The target was the DUF4258 domain-containing protein from Paracoccus.

Target sequence: MKIVFDQDRPIVDAAEIAALLELDVSGFQDLMHSGKIRSIVERGEGEDEGKVRLTFQSPQWRVRLTCAPDGEVLTVTRAACSFP

Starting nanobody, numbered sequentially along the chain: QVQLVETGGGLVQPGGSLRLSCAASGFDIGDANMGWARQVPGKGLEWVSYINEEYLTIYQDSVKGRFTISRDNAKSTVYLQMNSLKPEDTAVYYCATLGRGGDDDGGGGSWGQGTQVTVSS

Predicted structure:
Amino acid sequence: MKIVFDQDRPIVDAAEIAALLELDVSGFQDLMHSGKIRSIVERGEGEDEGKVRLTFQSPQWRVRLTCAPDGEVLTVTRAACSFP
Amino acid sequence: QVQLVETGGGLVQPGGSLRLSCAASGFDIGDANMGWARQVPGKGLEWVSYINEEYLTIYQDSVKGRFTISRDNAKSTVYLQMNSLKPEDTAVYYCATLGRGGDDDGGGGSWGQGTQVTVSS
């Protein structure tokens, strides 16, 4: 998996992120519309200069992707977010 | 009062380009997640693109590579550059603020009036 950057802006494919969150595209759209998808961009400093970490959080999952400067995804982690 | 006003729609030929603008007032868009959705005749409302406050962008598969969302927070404006337009892109396009989780109306969950885009020969 590779993340595209346009002038340092990360661009992601909705279908790929939906799959990581265990959503079909329709479910992903519904959560986006209701404001229940949180996305965060973190940029590395010092020894991690040029790396970018993307976080996507739904009611069920939090997914984090760590990306190299060329957009190569180095790690993907997923943790459950839901509580009763 | 939160207000979103879309402009830039019109009639274009297939393969043409349009740039939509969304002028926001009544809140600081720098703190908001923004997006574009469209209503295609005979179909439900679908989102097109999303941009967060840190400039991460997400696109619907059918527009990826053809449309570009951007924001100019100093001008309180969000843009949608639409290239390589197709007849199936014909719709009313709406600018929206998407909630920041728990925000009542400080910029979350609001829609504009829409701007018509028609792609036809």

All structures and effects on binding were computed from models of the interface, not measured.

The first round made two replacements in the binder's CDR2, Y50->T and Y55->V. Y50 had rested against target M32, and Y55 against target R9. The variant's predicted affinity fell below that of the starting design, which remained the template for further edits. It could not be placed reliably on the target. Shorter side chains may have left gaps, though neither replacement could be blamed alone.

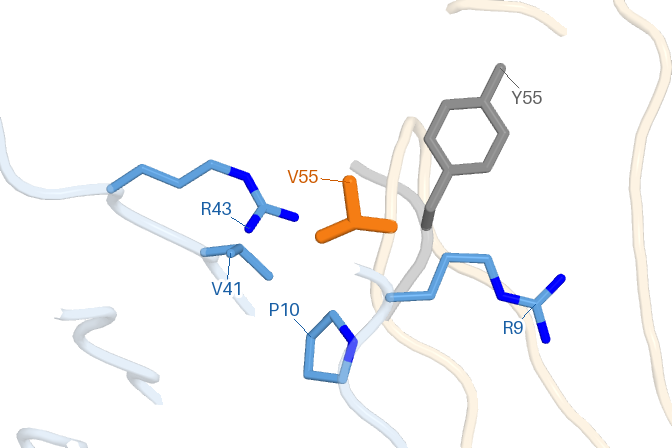
Y55->V overlaid on the template's pose, with the old side chain gray, the new one orange, and target R9, P10, V41 and R43 blue. The close-ups each come from a single predicted structure, whose polar contacts are dashed; the discussion ignores those that don't recur across predictions.

Next came I58->L, at a CDR2 residue that lay against target V12, A14 and F28. Adding it was expected to weaken binding, and the template was kept. No dependable pose emerged. Leucine is as large and about as hydrophobic as isoleucine, so the position of the branch probably mattered.

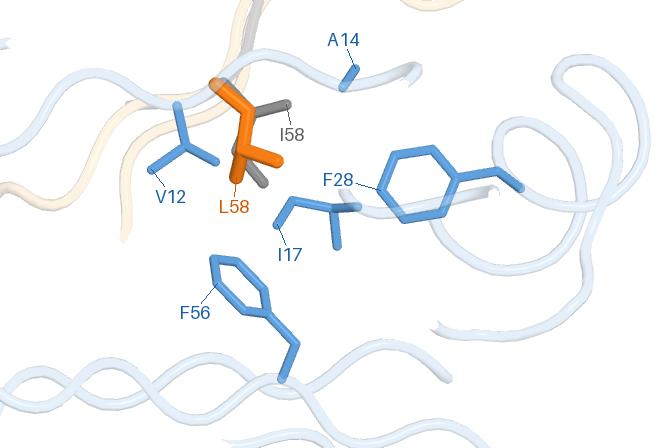
I58->L near target V12, A14 and F28.

G30->S changed a CDR1 residue with no lasting target contact. The predicted outcome was an improvement, and this variant became the template. S30 also stayed clear of the target, while the contact with target V12 passed from binder I58 to L56. Serine may have restrained the loop, but the contacts did not explain the gain.

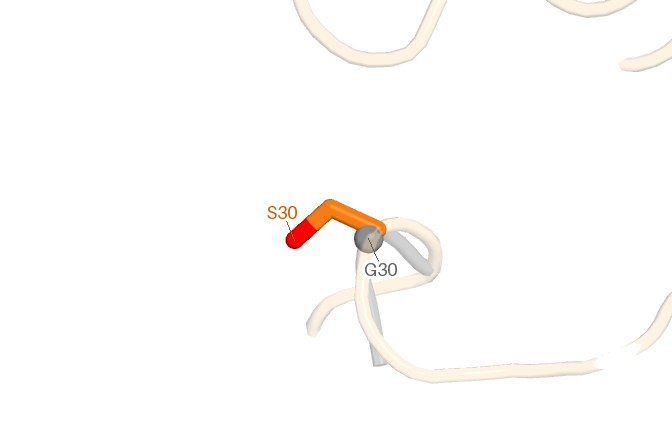
G30->S, with no target residue near enough to show.

The following round tried I58->Y, where isoleucine now touched target A14 and F28. With tyrosine present, modelled binding appeared greatly diminished, and the template stood. The model found no convincing arrangement, perhaps because a large ring with a polar tip fitted this hydrophobic patch poorly.

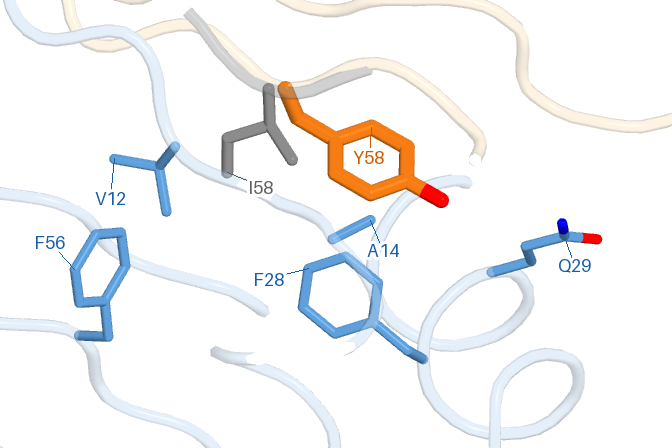
I58->Y overlaid on the template's pose, near target V12, A14 and F28.

Y55->D and I58->F were then combined, altering the binder's contacts with target R9 and with A14 and F28, respectively. Predicted affinity dropped far below the template's, and both were discarded. The pose was uncertain. Aspartate might have paired with the arginine, but any benefit could have been masked by another ring at position 58.

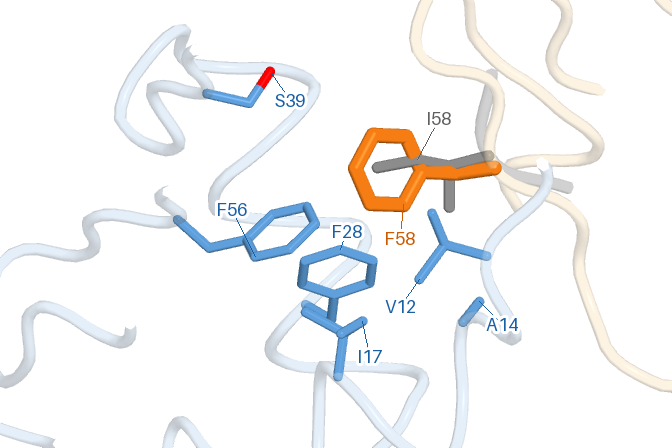
I58->F near target V12, A14 and F28.

E54->Q removed the charge from a CDR2 residue that touched target V41 and hydrogen-bonded to its backbone. This was expected to make little difference to binding, so the template kept E54. Glutamine preserved both interactions, suggesting that they did not require a negative charge.

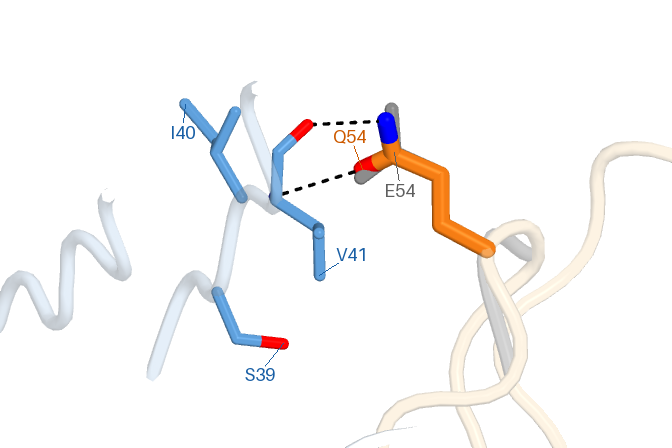
E54->Q beside target S39, I40 and V41.

One round joined E54->V with D104->I and G108->L in CDR3. E54 had bonded to target V41, D104 had no persistent partner, and G108 grazed target H33 and S34. The computed outcome was a large loss, and none was kept. The complex was poorly defined. Valine's side chain cannot hydrogen-bond, although the hydrophobic additions to CDR3 could equally have been responsible.

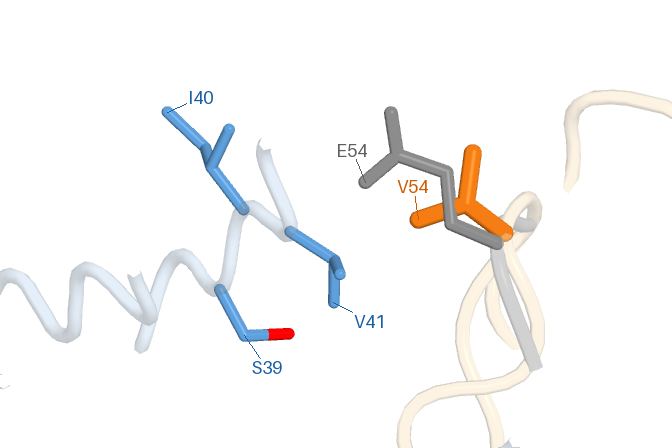
E54->V beside target S39, I40 and V41.

L56->F enlarged a CDR2 side chain nestled among the target's P10, V12, V41, L54 and F56. In its presence, predicted binding appeared much weaker, so leucine stayed. No reliable pose was found, possibly because this hydrophobic pocket could not accommodate a flat, rigid ring.

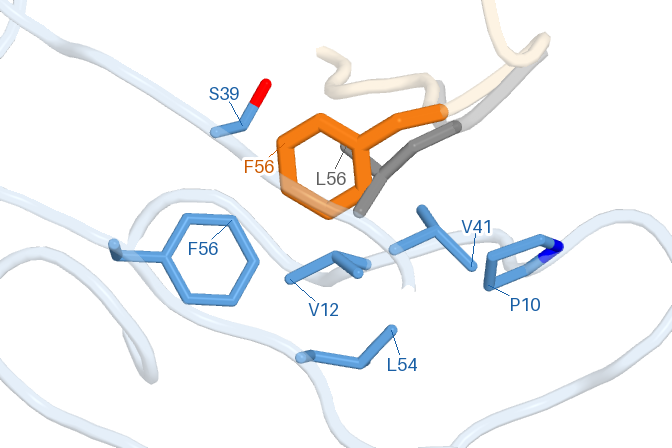
L56->F overlaid on the template's pose, among target P10, V12, V41, L54 and F56.

Y59->I in CDR2 was paired with L98->M in CDR3. Y59 had leaned on target I11, while L98 brushed target M32 and G35. Predicted affinity rose, making this the new template. I59 still touched I11 and added backbone hydrogen bonds with target V12 and A14, while M98 only skimmed target M32 and H33. Binder Y50 traded its hydrogen bond to target S39 for one to the Q29 backbone. Isoleucine favors an extended chain and may have helped backbone pairing, but its contribution was not isolated.

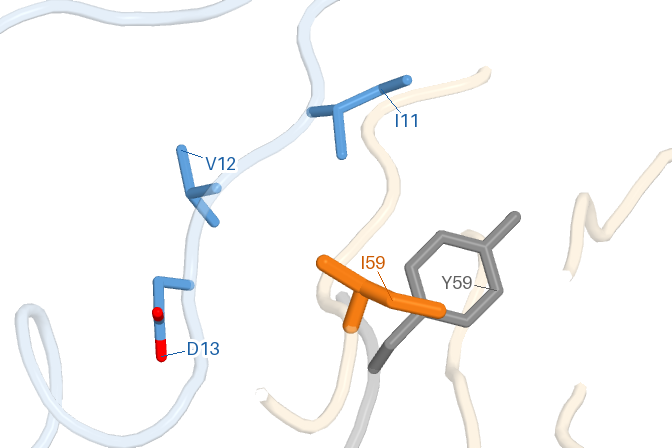
Y59->I alongside target I11, V12 and D13.

L56->Y returned to the binder leucine enclosed by target P10, V12, V41, L54 and F56. Adding it was expected to make binding far weaker, and it was dropped. Its placement on the target was unresolved. As with phenylalanine, bulk was a likely cause, with the possible added cost of burying a hydroxyl.

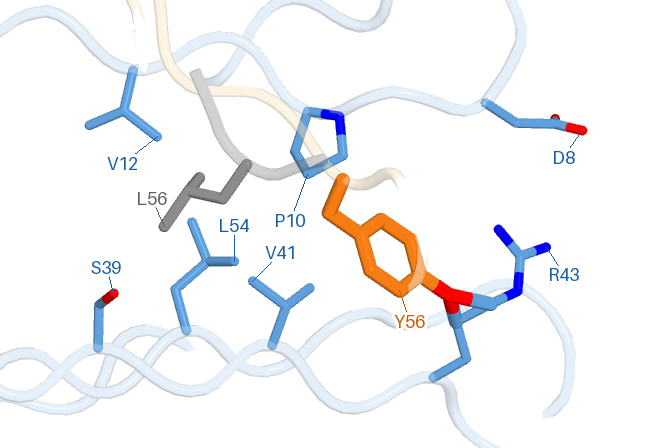
L56->Y near target P10, V12, V41 and L54.

The next round combined A32->Y, E54->Q and G109->S. Binder A32, in CDR1, had no regular target contact, E54 bonded to target V41, and G109, in CDR3, lightly touched target H33. The predicted result was a gain, and all three entered the template. Y32 found no steady partner, Q54 retained the V41 interactions, and S109 hydrogen-bonded to the H33 backbone. In the framework, L45 reached target H33 and W47 reached target A14 and F28, although some CDR2 contacts lapsed. Since E54->Q alone had been about neutral, the new serine bond was a plausible contributor, but Y32 could not be ruled out.

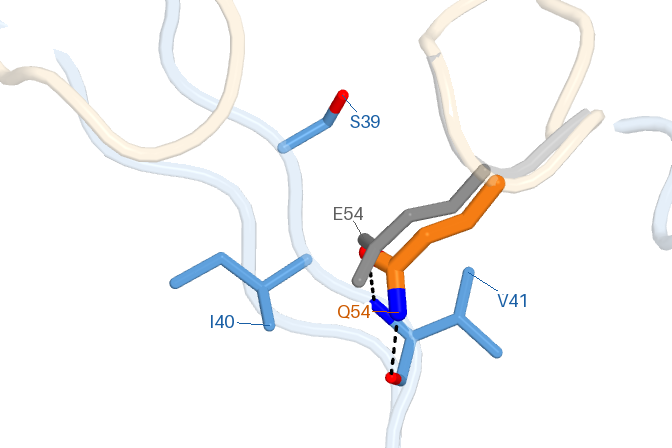
E54->Q next to target S39, I40 and V41.

Y50->F and Y55->L followed. Y50 by then touched target M32 and S39 and again hydrogen-bonded to S39, while Y55 lay against target R9. With both replacements, modelled binding appeared diminished, and the tyrosines were retained. F50 kept M32 but lost S39, and L55 still met R9. The missing hydroxyl at position 50 offered a likely explanation, though the smaller residue at 55 may have contributed.

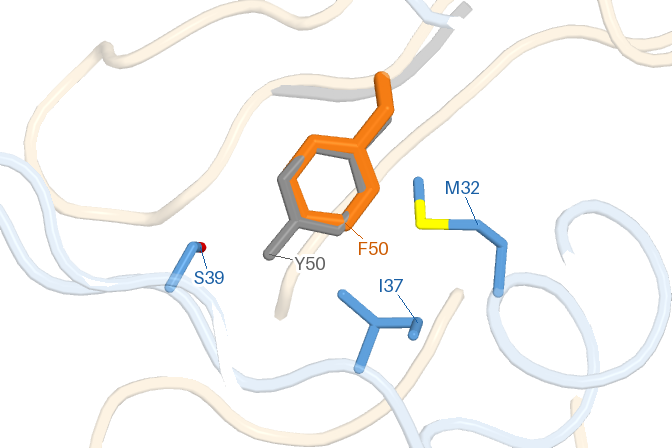
Y50->F near target M32, I37 and S39.

T57->Y altered a CDR2 residue whose backbone hydrogen-bonded to the backbone of target P10 and V12. Predicted affinity was far lower than the template's, so threonine stayed. Y57 kept those bonds, touched target R9 and I11, and hydrogen-bonded to R9. However, binder W47 lost target F28, and Y50 no longer nestled against target S39. The ring may have shifted the binder, gaining local contacts at the expense of the wider fit.

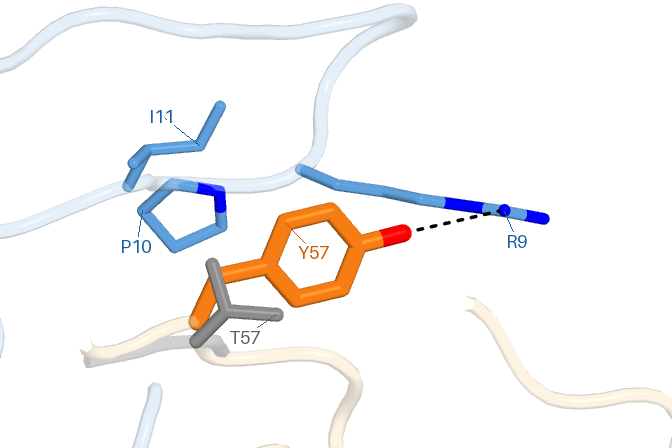
T57->Y beside target R9, P10 and I11.

T97->L changed a CDR3 residue that only grazed target H33. Adding it was expected to loosen binding, and it was not carried forward. L97 had no steady target contact. Binder M98 settled against H33, but L45 lost that contact and W47 lost its backbone hydrogen bond to target Q29. The larger side chain may have disturbed the base of the loop.

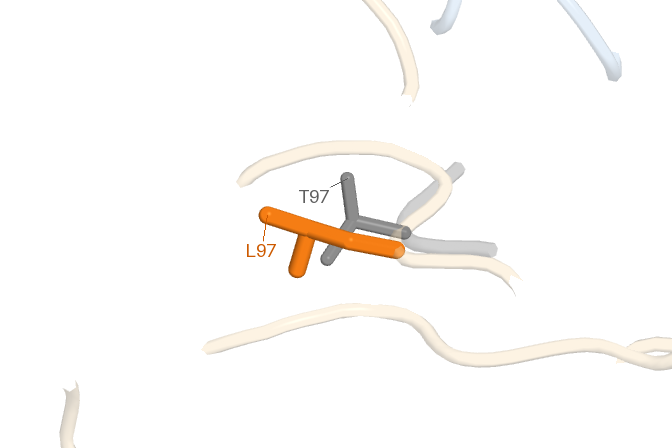
T97->L, with no target residue within drawing range.

L56->I was then tried with G102->F in CDR3. Binder L56 sat among target P10, V41, L54 and F56, and G102 brushed target R38. The computed effect was a large loss, leaving the template unchanged. I56 kept those neighbors and added target S39 and I40, F102 still only skimmed R38, and binder Y50 lost its close fit against S39. The contacts did not explain so large a drop; altered branching in the pocket or lost loop flexibility could have contributed.

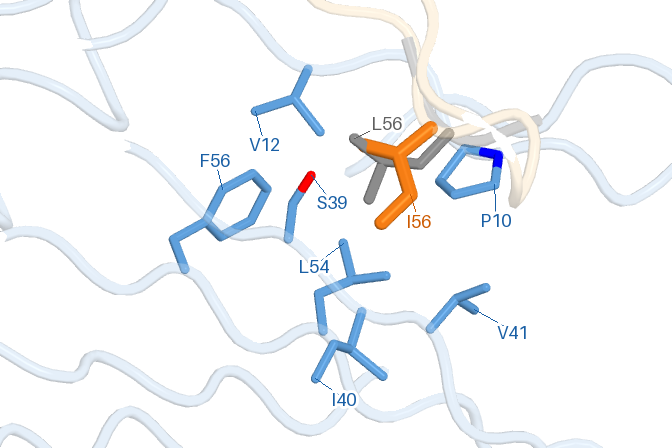
L56->I among target P10, S39, I40, V41, L54 and F56.

Another round made Y50->H, N52->V and S109->G. Y50 had touched target M32 and bonded to S39, N52 in CDR2 had bonded to the side chain and backbone of S39, and S109 to the backbone of target H33. With these replacements, predicted binding appeared sharply reduced, and all were rejected. No trustworthy pose remained. Disrupting these hydrogen bonds together was a likely cause, though their individual importance stayed unknown.

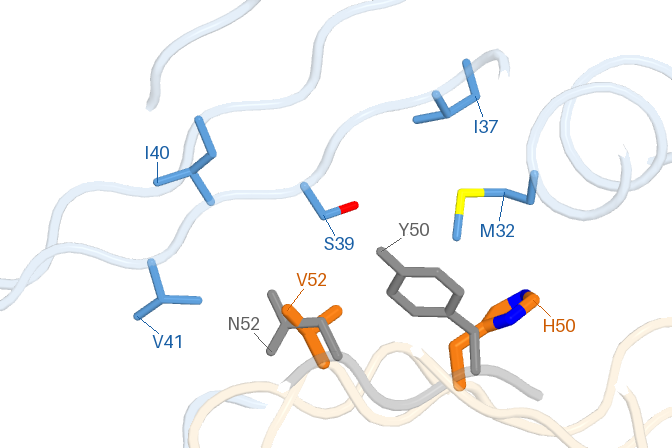
Y50->H and N52->V near target M32, I37, S39, I40 and V41.

Q54->E was combined with M98->V and G102->L. Q54 had bonded to target V41, M98 had lightly touched target M32, H33 and G35, and G102 had grazed target R38. Predicted affinity decreased, and the template was retained. E54 preserved the V41 interactions, V98 brushed only M32, L102 had no lasting partner, and binder W47 lost target A14 and F28. Because glutamate and glutamine had earlier performed alike, the CDR3 replacements were the likelier cause.

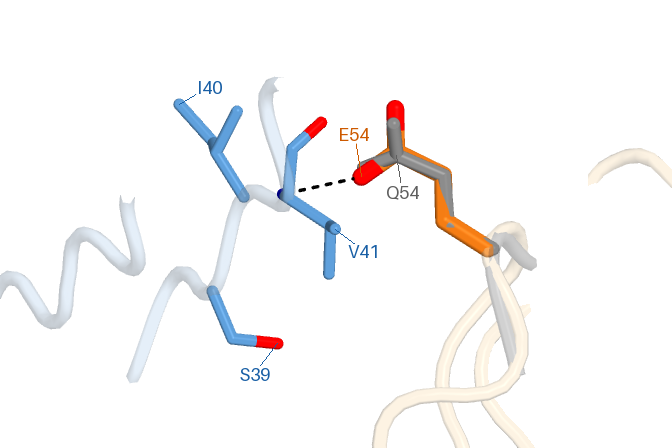
Q54->E beside target S39, I40 and V41.

The best design carried G30->S, A32->Y, E54->Q, Y59->I, L98->M and G109->S. Its predicted binding was far better than that of the starting nanobody, although the modelled interface was only moderately certain.

Final sequence: QVQLVETGGGLVQPGGSLRLSCAASGFDISDYNMGWARQVPGKGLEWVSYINEQYLTIIQDSVKGRFTISRDNAKSTVYLQMNSLKPEDTAVYYCATMGRGGDDDGGGSSWGQGTQVTVSS

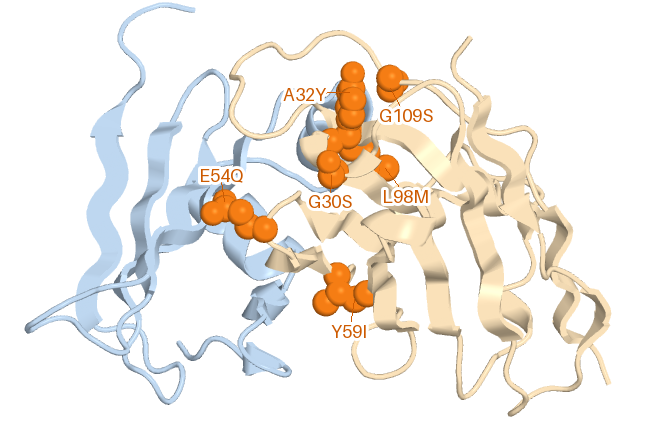
The final complex, with the target pale blue, the binder pale orange and the side chains changed from the start as orange spheres.

Overall, the predictions favored an interface carried by CDR2, with closely fitted aliphatic side chains. These were binder L56 in the pocket of target P10, V41, L54 and F56, and binder I58 against target A14. The beta-branched T57 and I59 paired their backbones with the target stretch from P10 to A14. Around this core, the favored binder had hydrogen-bonding side chains: Y50 and N52 for target S39, glutamine or glutamate at 54 for target V41, and S109 for target H33. Binder Y55 lay against target R9. From the framework, L45, W47 and W111 gathered around target H33, and K64 formed a salt bridge with target D13.

The predictions disfavored aromatic rings at binder positions 56 to 58, and even leucine at 58. Variants that stripped hydrogen-bonding groups or added hydrophobic bulk at 97, 102, 104 or 108 also fared worse, though most of those replacements were tested only in combination.